Editing an antibody Fv against a family 65 carbohydrate binding module

The target, from a Ruminococcus carbohydrate binding module 65 domain-containing protein: MQGATEPVDPVDPVDPDKPEQDPYVSIFWGAKSCGSWGQAVSVMTSKNYGSFDVSYLSSNGYFYVEYSGAENELELILQSWSGGANWARVQPSETGRANDHYYAKFTYADCVKELGAGFDKLDQLHAAAKNGDITVYSICYCTPAR

The starting Fv: VH: EVQLQESGPSLVKPSQTLSLTCSVTGDDTEFEDFSWIRKFPGNKLEYMGYINPSGKTNYHPSLKSRISITRDTSKNQHYLQLSSVTTEDTATYYCANLLQNYWGEGTLVTVSA VL: DIVLTQSPATLSVTPGDSVSLSCRASQSVRNSLHWYQQKSHESPRLLIKYASERFSGIPSRFSGSGSGTDFTLSINSVETEDFGMYFCQQQRIAPVTFGGGTKLEIK

Predicted starting complex, target first:
């Protein structure tokens, strides 16, 4: 396993320094690196026999990615073979620091806008580098508490 | 780093099937789309189609009756077959991963009697 | 299919000239438009990704602009190694398509 997601371990992404963190589902946990124009982490959705089930993700949530490298180098690329856009690039709505790493948030709304379709058309998710080296440690889908 | 290399015959007779292999070496590519592109003698590029990680294909409409793209993941190889070729299929054929910007060196295939 | 129309078909220039190459899409591809250079006997070389972002290692004399349907590749002060073919490519709407190309040649 080349740093692929552990499918059943959502516990480790909980940050004890942020006890009010939103509920989340873990998509990837580990450490995977890439350089310019690369994808550090790639995950297929469950309808494509992958580990990422999109069917119950809340429309008010967001992807949360923890990474290192340079703060502005992380993006998501969303792929649809089933009616959404090819290689849709999503920029973070927010970045910042989390412990010794950076974080990036990608809202559901921004993802749907760039994909041109709902998540039922999402076939593949990539955490990708723009022009520099990155290492991705986790990808979660977070839902604000009500 | 990923490297792609095309191989196959350089000369094919009209009405035969053109068969090419793309060999992939380097980092793991199990989550990648692989495409075939060709360049005609007049320097026009044509996107022929792709095969995605789940094994599904998407072909250019003008070719879909004659084209087959397949893969053997155990060998890290992708294959192009183009049936019923004519001299108009003379071109340099490339395999590529467009998302990560990897291109093979290309192989010239001439269709001639 | 999205048709990409490149103009001019051929551009003859002297080294040191500055040039602009046009790519027009038949419908919006937003910013999912990329520019490639291809010299004789070589594979395509990515120059500009997503309309305006120079790929790593590409000289600063290359720049891209535009969005939607109208895109421009600019080369400021052409150098002798810049002669060759230039193609635009879109990937937003399947199938992926390329423009017909612009040949940049020495006058």
């Amino acid at each position: 396993m080349q740093g692929a997601t552990e499918p059943v371990d959502p516990v480790d992404p909980v940050d004890p320094d942020k006890p009010e963190q939103d509920p989340y589902v873990s998509i990837f946990w580990g450490a995977k690196s890439c350089g310019s124009w690369g994808q550090a982490v790639s995950v297929m959705t469950s309808k494509n026999y992958g580990s990422f089930d999109v069917s119950y993700l809340s429309s008010n949530g967001y992807f949360y990615v923890e990474y290192s490298g340079a703060e502005n180098e992380l993006e998501l690329i969303l792929q649809s073979w089933s009616g959404g856009a090819n290689w849709a690039r999503v920029q973070p709505s927010e970045t910042g620091r989390a412990n010794d790493h950076y974080y990036a948030k990608f809202t559901y709304a921004d993802c749907v806008k760039e994909l041109g379709a709902g998540f039922d058309k999402l076939d593949q998710l990539h955490a990708a580098a723009k022009n520099g080296d990155i290492t991705v440690y986790s990808i979660c889908y977070c839902t604000p508490a009500r | 780093e990923v490297q792609l290399q095309e191989s196959g015959p350089s000369l094919v007779k009209p009405s035969q099937t053109l068969s090419l292999t793309c060999s992939v070496t380097g980092d793991d590519t199990e989550f990648e789309d692989f495409s075939w592109i060709r360049k005609f003698p007049g320097n026009k590029l044509e996107y022929m189609g792709y095969i995605n990680p789940s094994g599904k294909t998407n072909y250019h409409p003008s070719l879909k009756s004659r084209i087959s793209i397949t893969r053997d993941t155990s060998k890290n190889q992708h294959y192009l077959q183009l049936s019923s070729v004519t001299t108009e299929d003379t071109a340099t054929y490339y395999c590529a991963n467009l998302l990560q910007n990897y291109w093979g060196e290309g192989t010239l295939v001439t269709v001639s009697a | 299919d999205i048709v990409l129309t490149q103009s001019p078909a051929t551009l003859s220039v002297t080294p040191g000239d500055s040039v602009s190459l046009s790519c027009r899409a038949s419908q919006s591809v937003r910013n999912s438009l990329h520019w490639y250079q291809q010299k004789s006997h070589e594979s395509p070389r990515l120059l500009i990704k997503y309309a305006s972002e120079r790929f790593s290692g590409i000289p600063s004399r290359f720049s891209g602009s535009g969005s939607g349907t109208d895109f421009t590749l600019s080369i400021n002060s052409v150098e002798t190694e810049d002669f060759g073919m230039y193609f635009c490519q879109q990937q937003r709407i399947a199938p992926v398509t390329f423009g017909g190309g612009t040949k940049l040649e020495i006058k």

The target site spans strands (Ser42, Met44, Gln79, Trp87, Ala88, Arg89, Gln124), loops (Trp37, Gln39, Asn48, Tyr49, Trp81, Ala85, Asn86) and helical Lys113 and Glu114. Binder residues are marked HC (heavy chain) or LC (light chain), and unmarked residues belong to the target. Numbering runs sequentially along each chain and follows no antibody scheme. All structures and binding changes here are a computer model's predictions, not measurements.

1. HC Asp33, in CDR-H1, hydrogen-bonds to Gln79 and Trp81 and rests against the latter, while HC Leu98 grazes Trp37. Does HC Asp33Tyr + HC Leu98Asp give the target a stronger partner than the starting design? Result: No, a far weaker one is predicted. The variant cannot be placed reliably on the target. A bulky ring may disrupt the hydrogen bonding, or the new charge may unsettle CDR-H3; the two cannot be separated here.

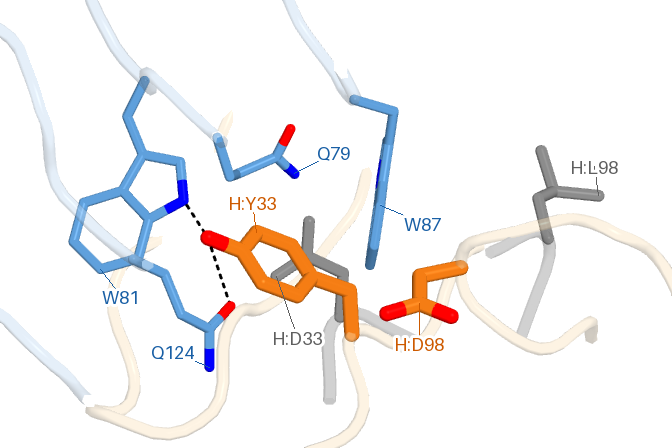
HC Asp33Tyr + HC Leu98Asp, with old side chains gray, new ones orange, and target Gln79, Trp81, Trp87 and Gln124 blue. Only one of the repeated predictions is pictured each time, with dashes for its possible hydrogen bonds; the description keeps to bonds found in a majority of the models.

2. HC Tyr50 lies against Trp81. LC Arg92 contacts Ala85, pairs backbones with Asn86 and hydrogen-bonds to the Glu114 backbone. How would you characterise binding after HC Tyr50Met + LC Arg92Gly? Result: Greatly impaired, by prediction. No dependable complex emerges. Losing an aromatic neighbour for Trp81 could matter, as could trading arginine's reach for a flexible glycine.

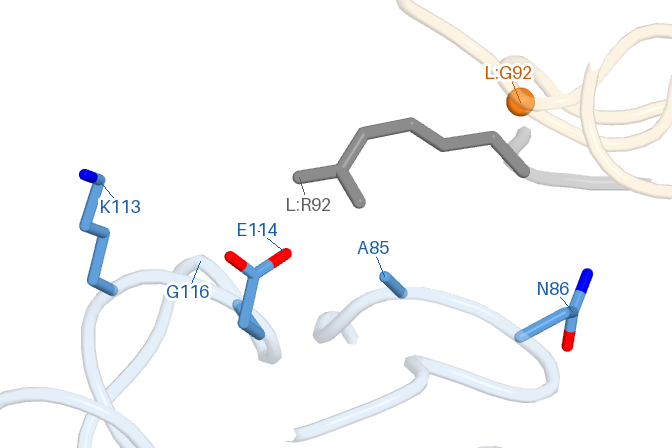
LC Arg92Gly, overlaid on the earlier pose, near target Ala85, Asn86 and Glu114.

3. LC Phe55, in CDR-L2, presses against Trp37. Is the Fv a worse binder after LC Phe55Leu? Result: Yes, it is predicted to bind far worse. Its placement becomes uncertain. Leucine is still hydrophobic, so this lone edit suggests that Trp37 needs the broad, flat face of a ring beside it.

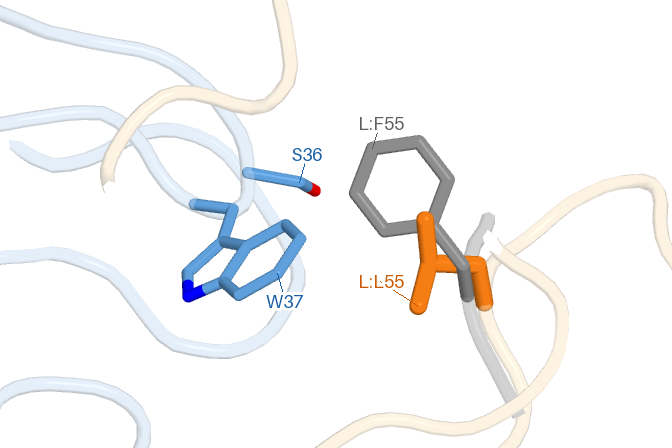
LC Phe55Leu beside target Ser36 and Trp37.

4. HC Leu98, in CDR-H3, only brushes Trp37. What happens to binding in the HC Leu98Pro variant? Result: It is expected to fall sharply. There is no trustworthy pose, and so faint an original contact hardly explains the loss. Proline restricts the backbone and may distort the loop that presents HC Leu99 and HC Gln100.

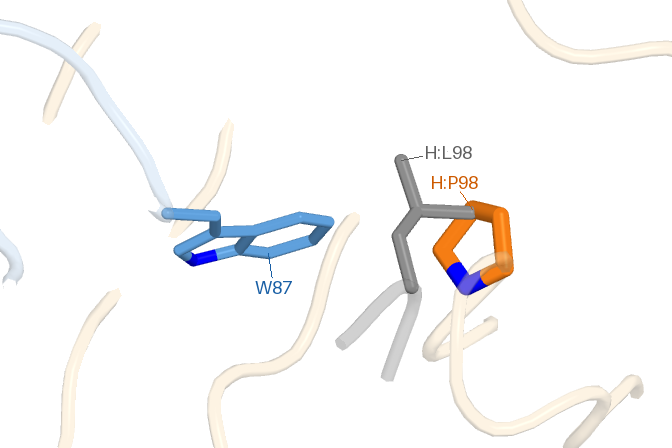
HC Leu98Pro, overlaid on the earlier pose, with target Trp87.

5. LC Arg30 forms a salt bridge with Glu114 and hydrogen-bonds to the backbone of Lys113, close to that residue's like charge. LC Arg54 has no lasting contact, and LC Phe55 meets Trp37. What is your verdict on LC Arg30Tyr + LC Arg54Lys + LC Phe55His: tighter, looser or the same? Result: Much looser, as modelled. The new contacts are uncertain. Tyrosine gives up the salt bridge, and histidine offers Trp37 a smaller, more polar ring; either could contribute.

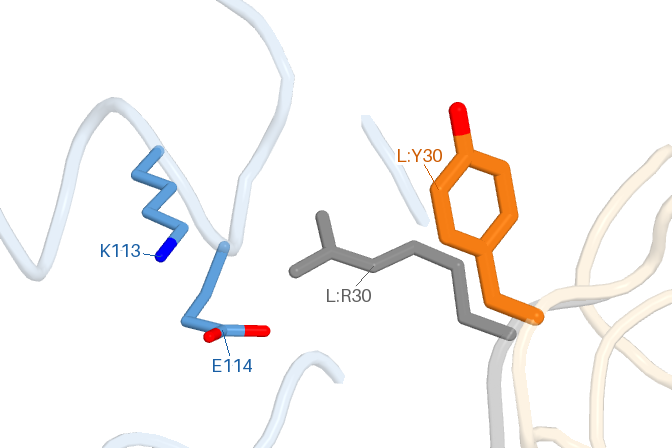
LC Arg30Tyr, overlaid on the earlier pose, with target Lys113 and Glu114.

6. HC Phe31 sits on Ser42 and Met44, and its backbone hydrogen-bonds to Gln124. Does HC Phe31Met give the target a stronger partner? Result: No, a weaker one is predicted. The model settles on no clear arrangement. Flexible methionine probably covers this strand surface less well than a rigid ring.

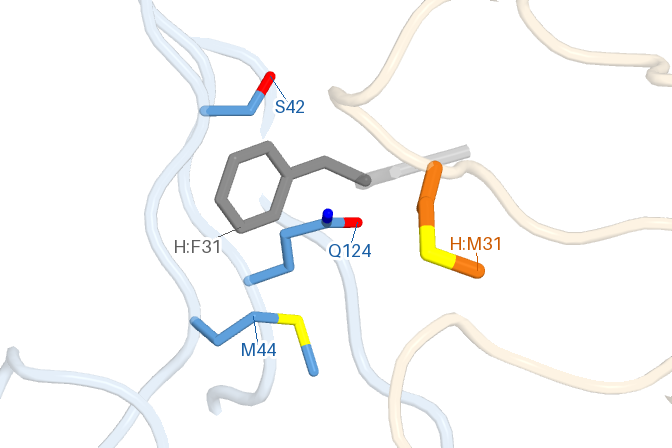
HC Phe31Met with target Ser42, Met44 and Gln124.

7. HC Ser54, in CDR-H2, lightly touches Met44 and Asn48. How would you describe the effect of HC Ser54Asp? Result: Predicted binding is impaired. No reliable pose is available to explain it, but a carboxylate near Met44 might lose water without gaining a positive partner.

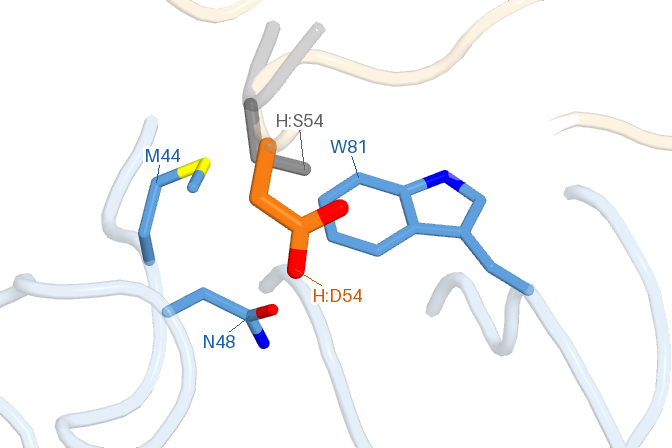
HC Ser54Asp with target Met44, Asn48 and Trp81.

8. HC Leu99 nestles against Gln39, Ile77, Trp87 and His126, with a backbone hydrogen bond to Trp37. Does HC Leu99Tyr bind worse than the best design so far, still the starting Fv? Result: No, it is predicted to bind better, and the edit is kept. Tyrosine still packs against Gln39, Ile77 and Trp87. The Trp37 bond and His126 contact go, as does the bond from HC Gln100 to Gln39. LC Arg30 no longer crowds the charge of Lys113, which may help, but the contacts do not clearly explain the gain.

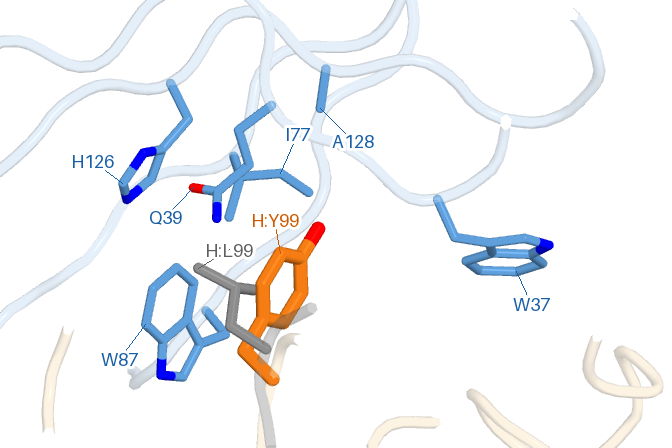
HC Leu99Tyr among target Trp37, Gln39, Ile77, Trp87 and His126.

9. HC Tyr99 now touches Gln39, Ile77 and Trp87, while HC Asn58 and LC Val96 have no steady target partner. What happens to binding with HC Asn58Leu + HC Tyr99Leu + LC Val96Ile? Result: It is expected to drop steeply. The complex becomes poorly defined. Restoring leucine undoes the previous gain, but the starting Fv had a defined pose with that leucine, so the other edits probably do indirect harm.

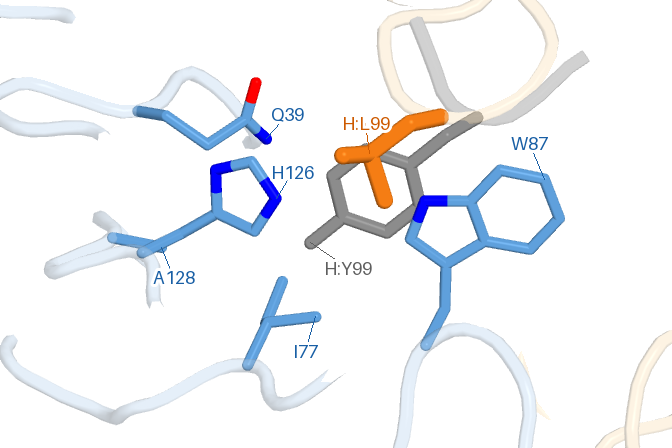
HC Tyr99Leu among target Gln39, Ile77, Trp87 and His126.

10. HC Asp33 bonds to Gln79 and Trp81, HC Tyr99 lies against Gln39, Ile77 and Trp87, and HC Gln100 now skims Trp37, Gly38 and Gln39. Is HC Asp33Glu + HC Tyr99Gln + HC Gln100Asn tighter, looser or the same? Result: Much tighter by prediction, and all three edits carry forward. HC Glu33 keeps only the hydrogen bond to Trp81, HC Gln99 rests on Trp87, and HC Asn100 hydrogen-bonds to Gln39. LC Gln91 stops packing against Trp87. Polar side chains of better-matched length may fit with less strain, though no single edit can take the credit.

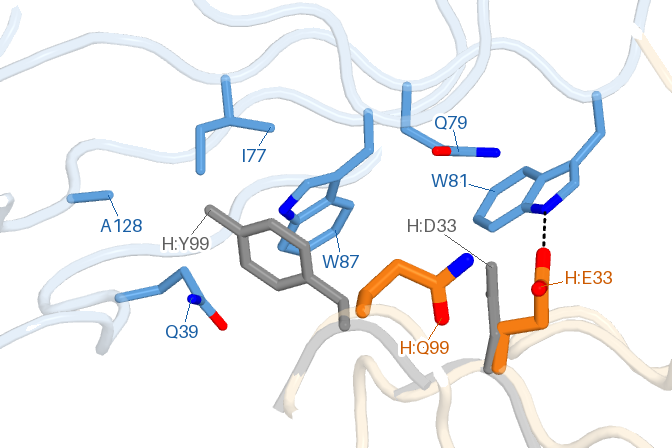
HC Tyr99Gln + HC Asp33Glu with target Gln39, Gln79, Trp81 and Trp87.

11. HC Phe31 covers Ser42 and Met44, HC Ser54 now leans on Tyr49, and LC Ile93 grazes Asn86. Does HC Phe31Val + HC Ser54Gly + LC Ile93Val make a stronger partner than the best design so far? Result: No, a weaker one, as computed. HC Val31 keeps Ser42 and the backbone bond to Gln124 but misses Met44. HC Gly54 loses Tyr49, while LC Val93 still grazes Asn86. The smaller HC side chains plausibly leave this patch underfilled.

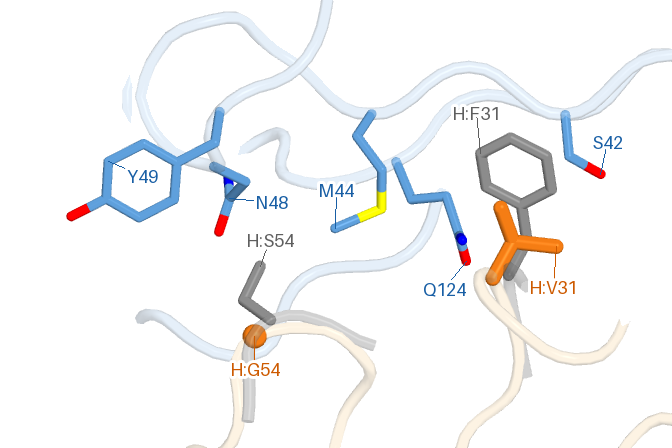
HC Phe31Val + HC Ser54Gly with target Ser42, Met44, Tyr49 and Gln124.

12. HC Ser54 touches Tyr49, HC Asn58 has no regular contact, and the LC Gln91 backbone bonds to Asn86. How would you characterise HC Ser54Val + HC Asn58Ile + LC Gln91Asn? Result: Modelled binding is impaired. HC Val54 leaves Tyr49 and merely brushes Met44 and Asn48, HC Ile58 finds no partner, and LC Asn91 keeps the backbone bond. Losing Tyr49 is a possible cause, though it is not isolated.

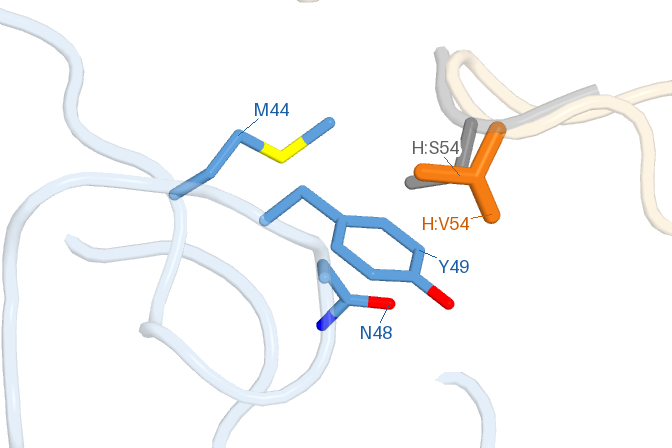
HC Ser54Val with target Met44, Asn48 and Tyr49.

13. LC Ile93 makes only glancing contact with Asn86. Is the Fv a worse binder after LC Ile93Ser? Result: No, predicted binding is about the same, and the edit is not kept. Serine touches Asn86 just as lightly, suggesting that this side chain contributes little.

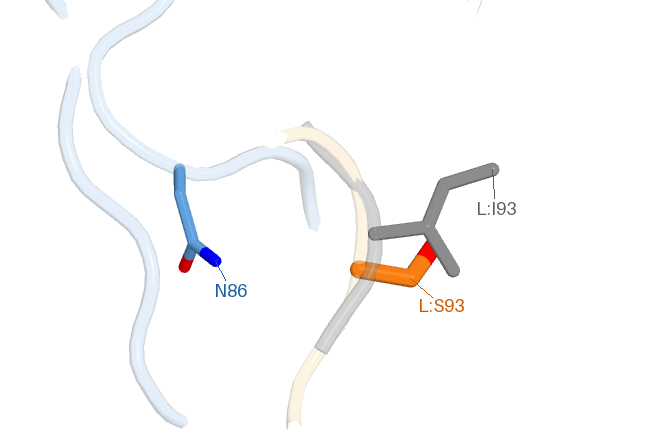
LC Ile93Ser beside target Asn86.

14. HC Glu32 just reaches Gln39, and LC Gln91 holds Asn86 through its backbone. What happens to binding with HC Glu32Phe + LC Gln91Met? Result: It is expected to rise, and both edits are kept. HC Phe32 has no steady target contact and LC Met91 makes the same backbone bond, so the contacts leave the gain unexplained. Either less polar side chain might help support the binder's own loops.

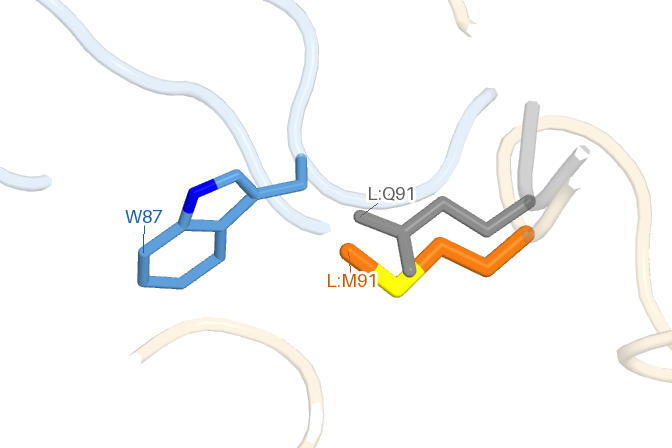
LC Gln91Met beside target Trp87.

15. HC Glu33 bonds to Trp81, HC Ser54 rests on Tyr49, and the LC Met91 backbone bonds to Asn86. What is your verdict on HC Glu33Asn + HC Ser54Gly + LC Met91Gln: tighter, looser or the same? Result: Far looser, by prediction. HC Asn33 bonds to Gln124 instead, HC Gly54 only skims Met44 and Tyr49, and LC Gln91 packs and pairs backbones with Trp87. Elsewhere, HC Phe31 loses its Gln124 bond, HC Pro53 leaves Trp81, HC Lys56 reaches Tyr49, and LC Tyr50 shifts its bond from the backbone of Trp87 to the side chain. The new contacts apparently fail to repay the disruption around Trp81.

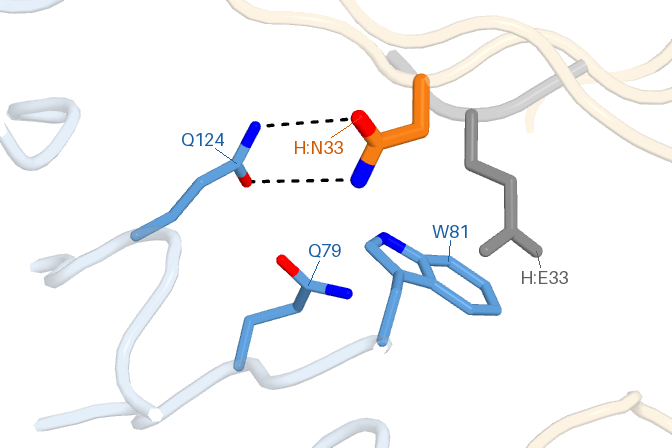
HC Glu33Asn with target Gln79, Trp81 and Gln124.

The best design overall is variant 14: VH: EVQLQESGPSLVKPSQTLSLTCSVTGDDTEFFEFSWIRKFPGNKLEYMGYINPSGKTNYHPSLKSRISITRDTSKNQHYLQLSSVTTEDTATYYCANLQNNYWGEGTLVTVSA VL: DIVLTQSPATLSVTPGDSVSLSCRASQSVRNSLHWYQQKSHESPRLLIKYASERFSGIPSRFSGSGSGTDFTLSINSVETEDFGMYFCQQMRIAPVTFGGGTKLEIK

It carries HC Glu32Phe + HC Asp33Glu + HC Leu99Gln + HC Gln100Asn + LC Gln91Met. Its interface is modelled with confidence, and it is predicted to bind far better than the start.

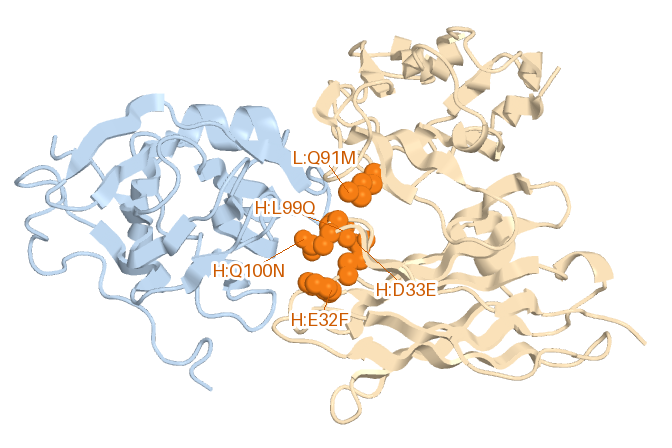
The whole final complex, with the target pale blue, the binder pale orange and side chains that differ from the start as orange spheres.

So what does this target want? The predictions favor well-fitted partners for its tryptophans. Trp37 takes the ring of LC Phe55, alongside LC Lys49. Trp81 is surrounded by HC Tyr50, HC Asn52 and HC Pro53, with a hydrogen bond to acidic HC Glu33. That glutamate is favored as a set with the amides of HC Gln99, on Trp87, and HC Asn100, bonded to Gln39. Hydrophobic HC Phe32 and LC Met91 are likewise supported only as a pair.

Around these, the predictions favor aromatic HC Phe31 over Met44 and small, neutral HC Ser54 beside Tyr49. The best design also retains LC Arg30 and LC Arg92 at Glu114, and the salt bridge from LC Glu53 to Arg89, though none is tested alone. The predictions argue against replacing the contacting phenylalanines with nonaromatic side chains, HC Leu98 with proline, or HC Ser54 with aspartate. A residue with little target contact is not always free to change, and extra contacts do not guarantee better predicted binding.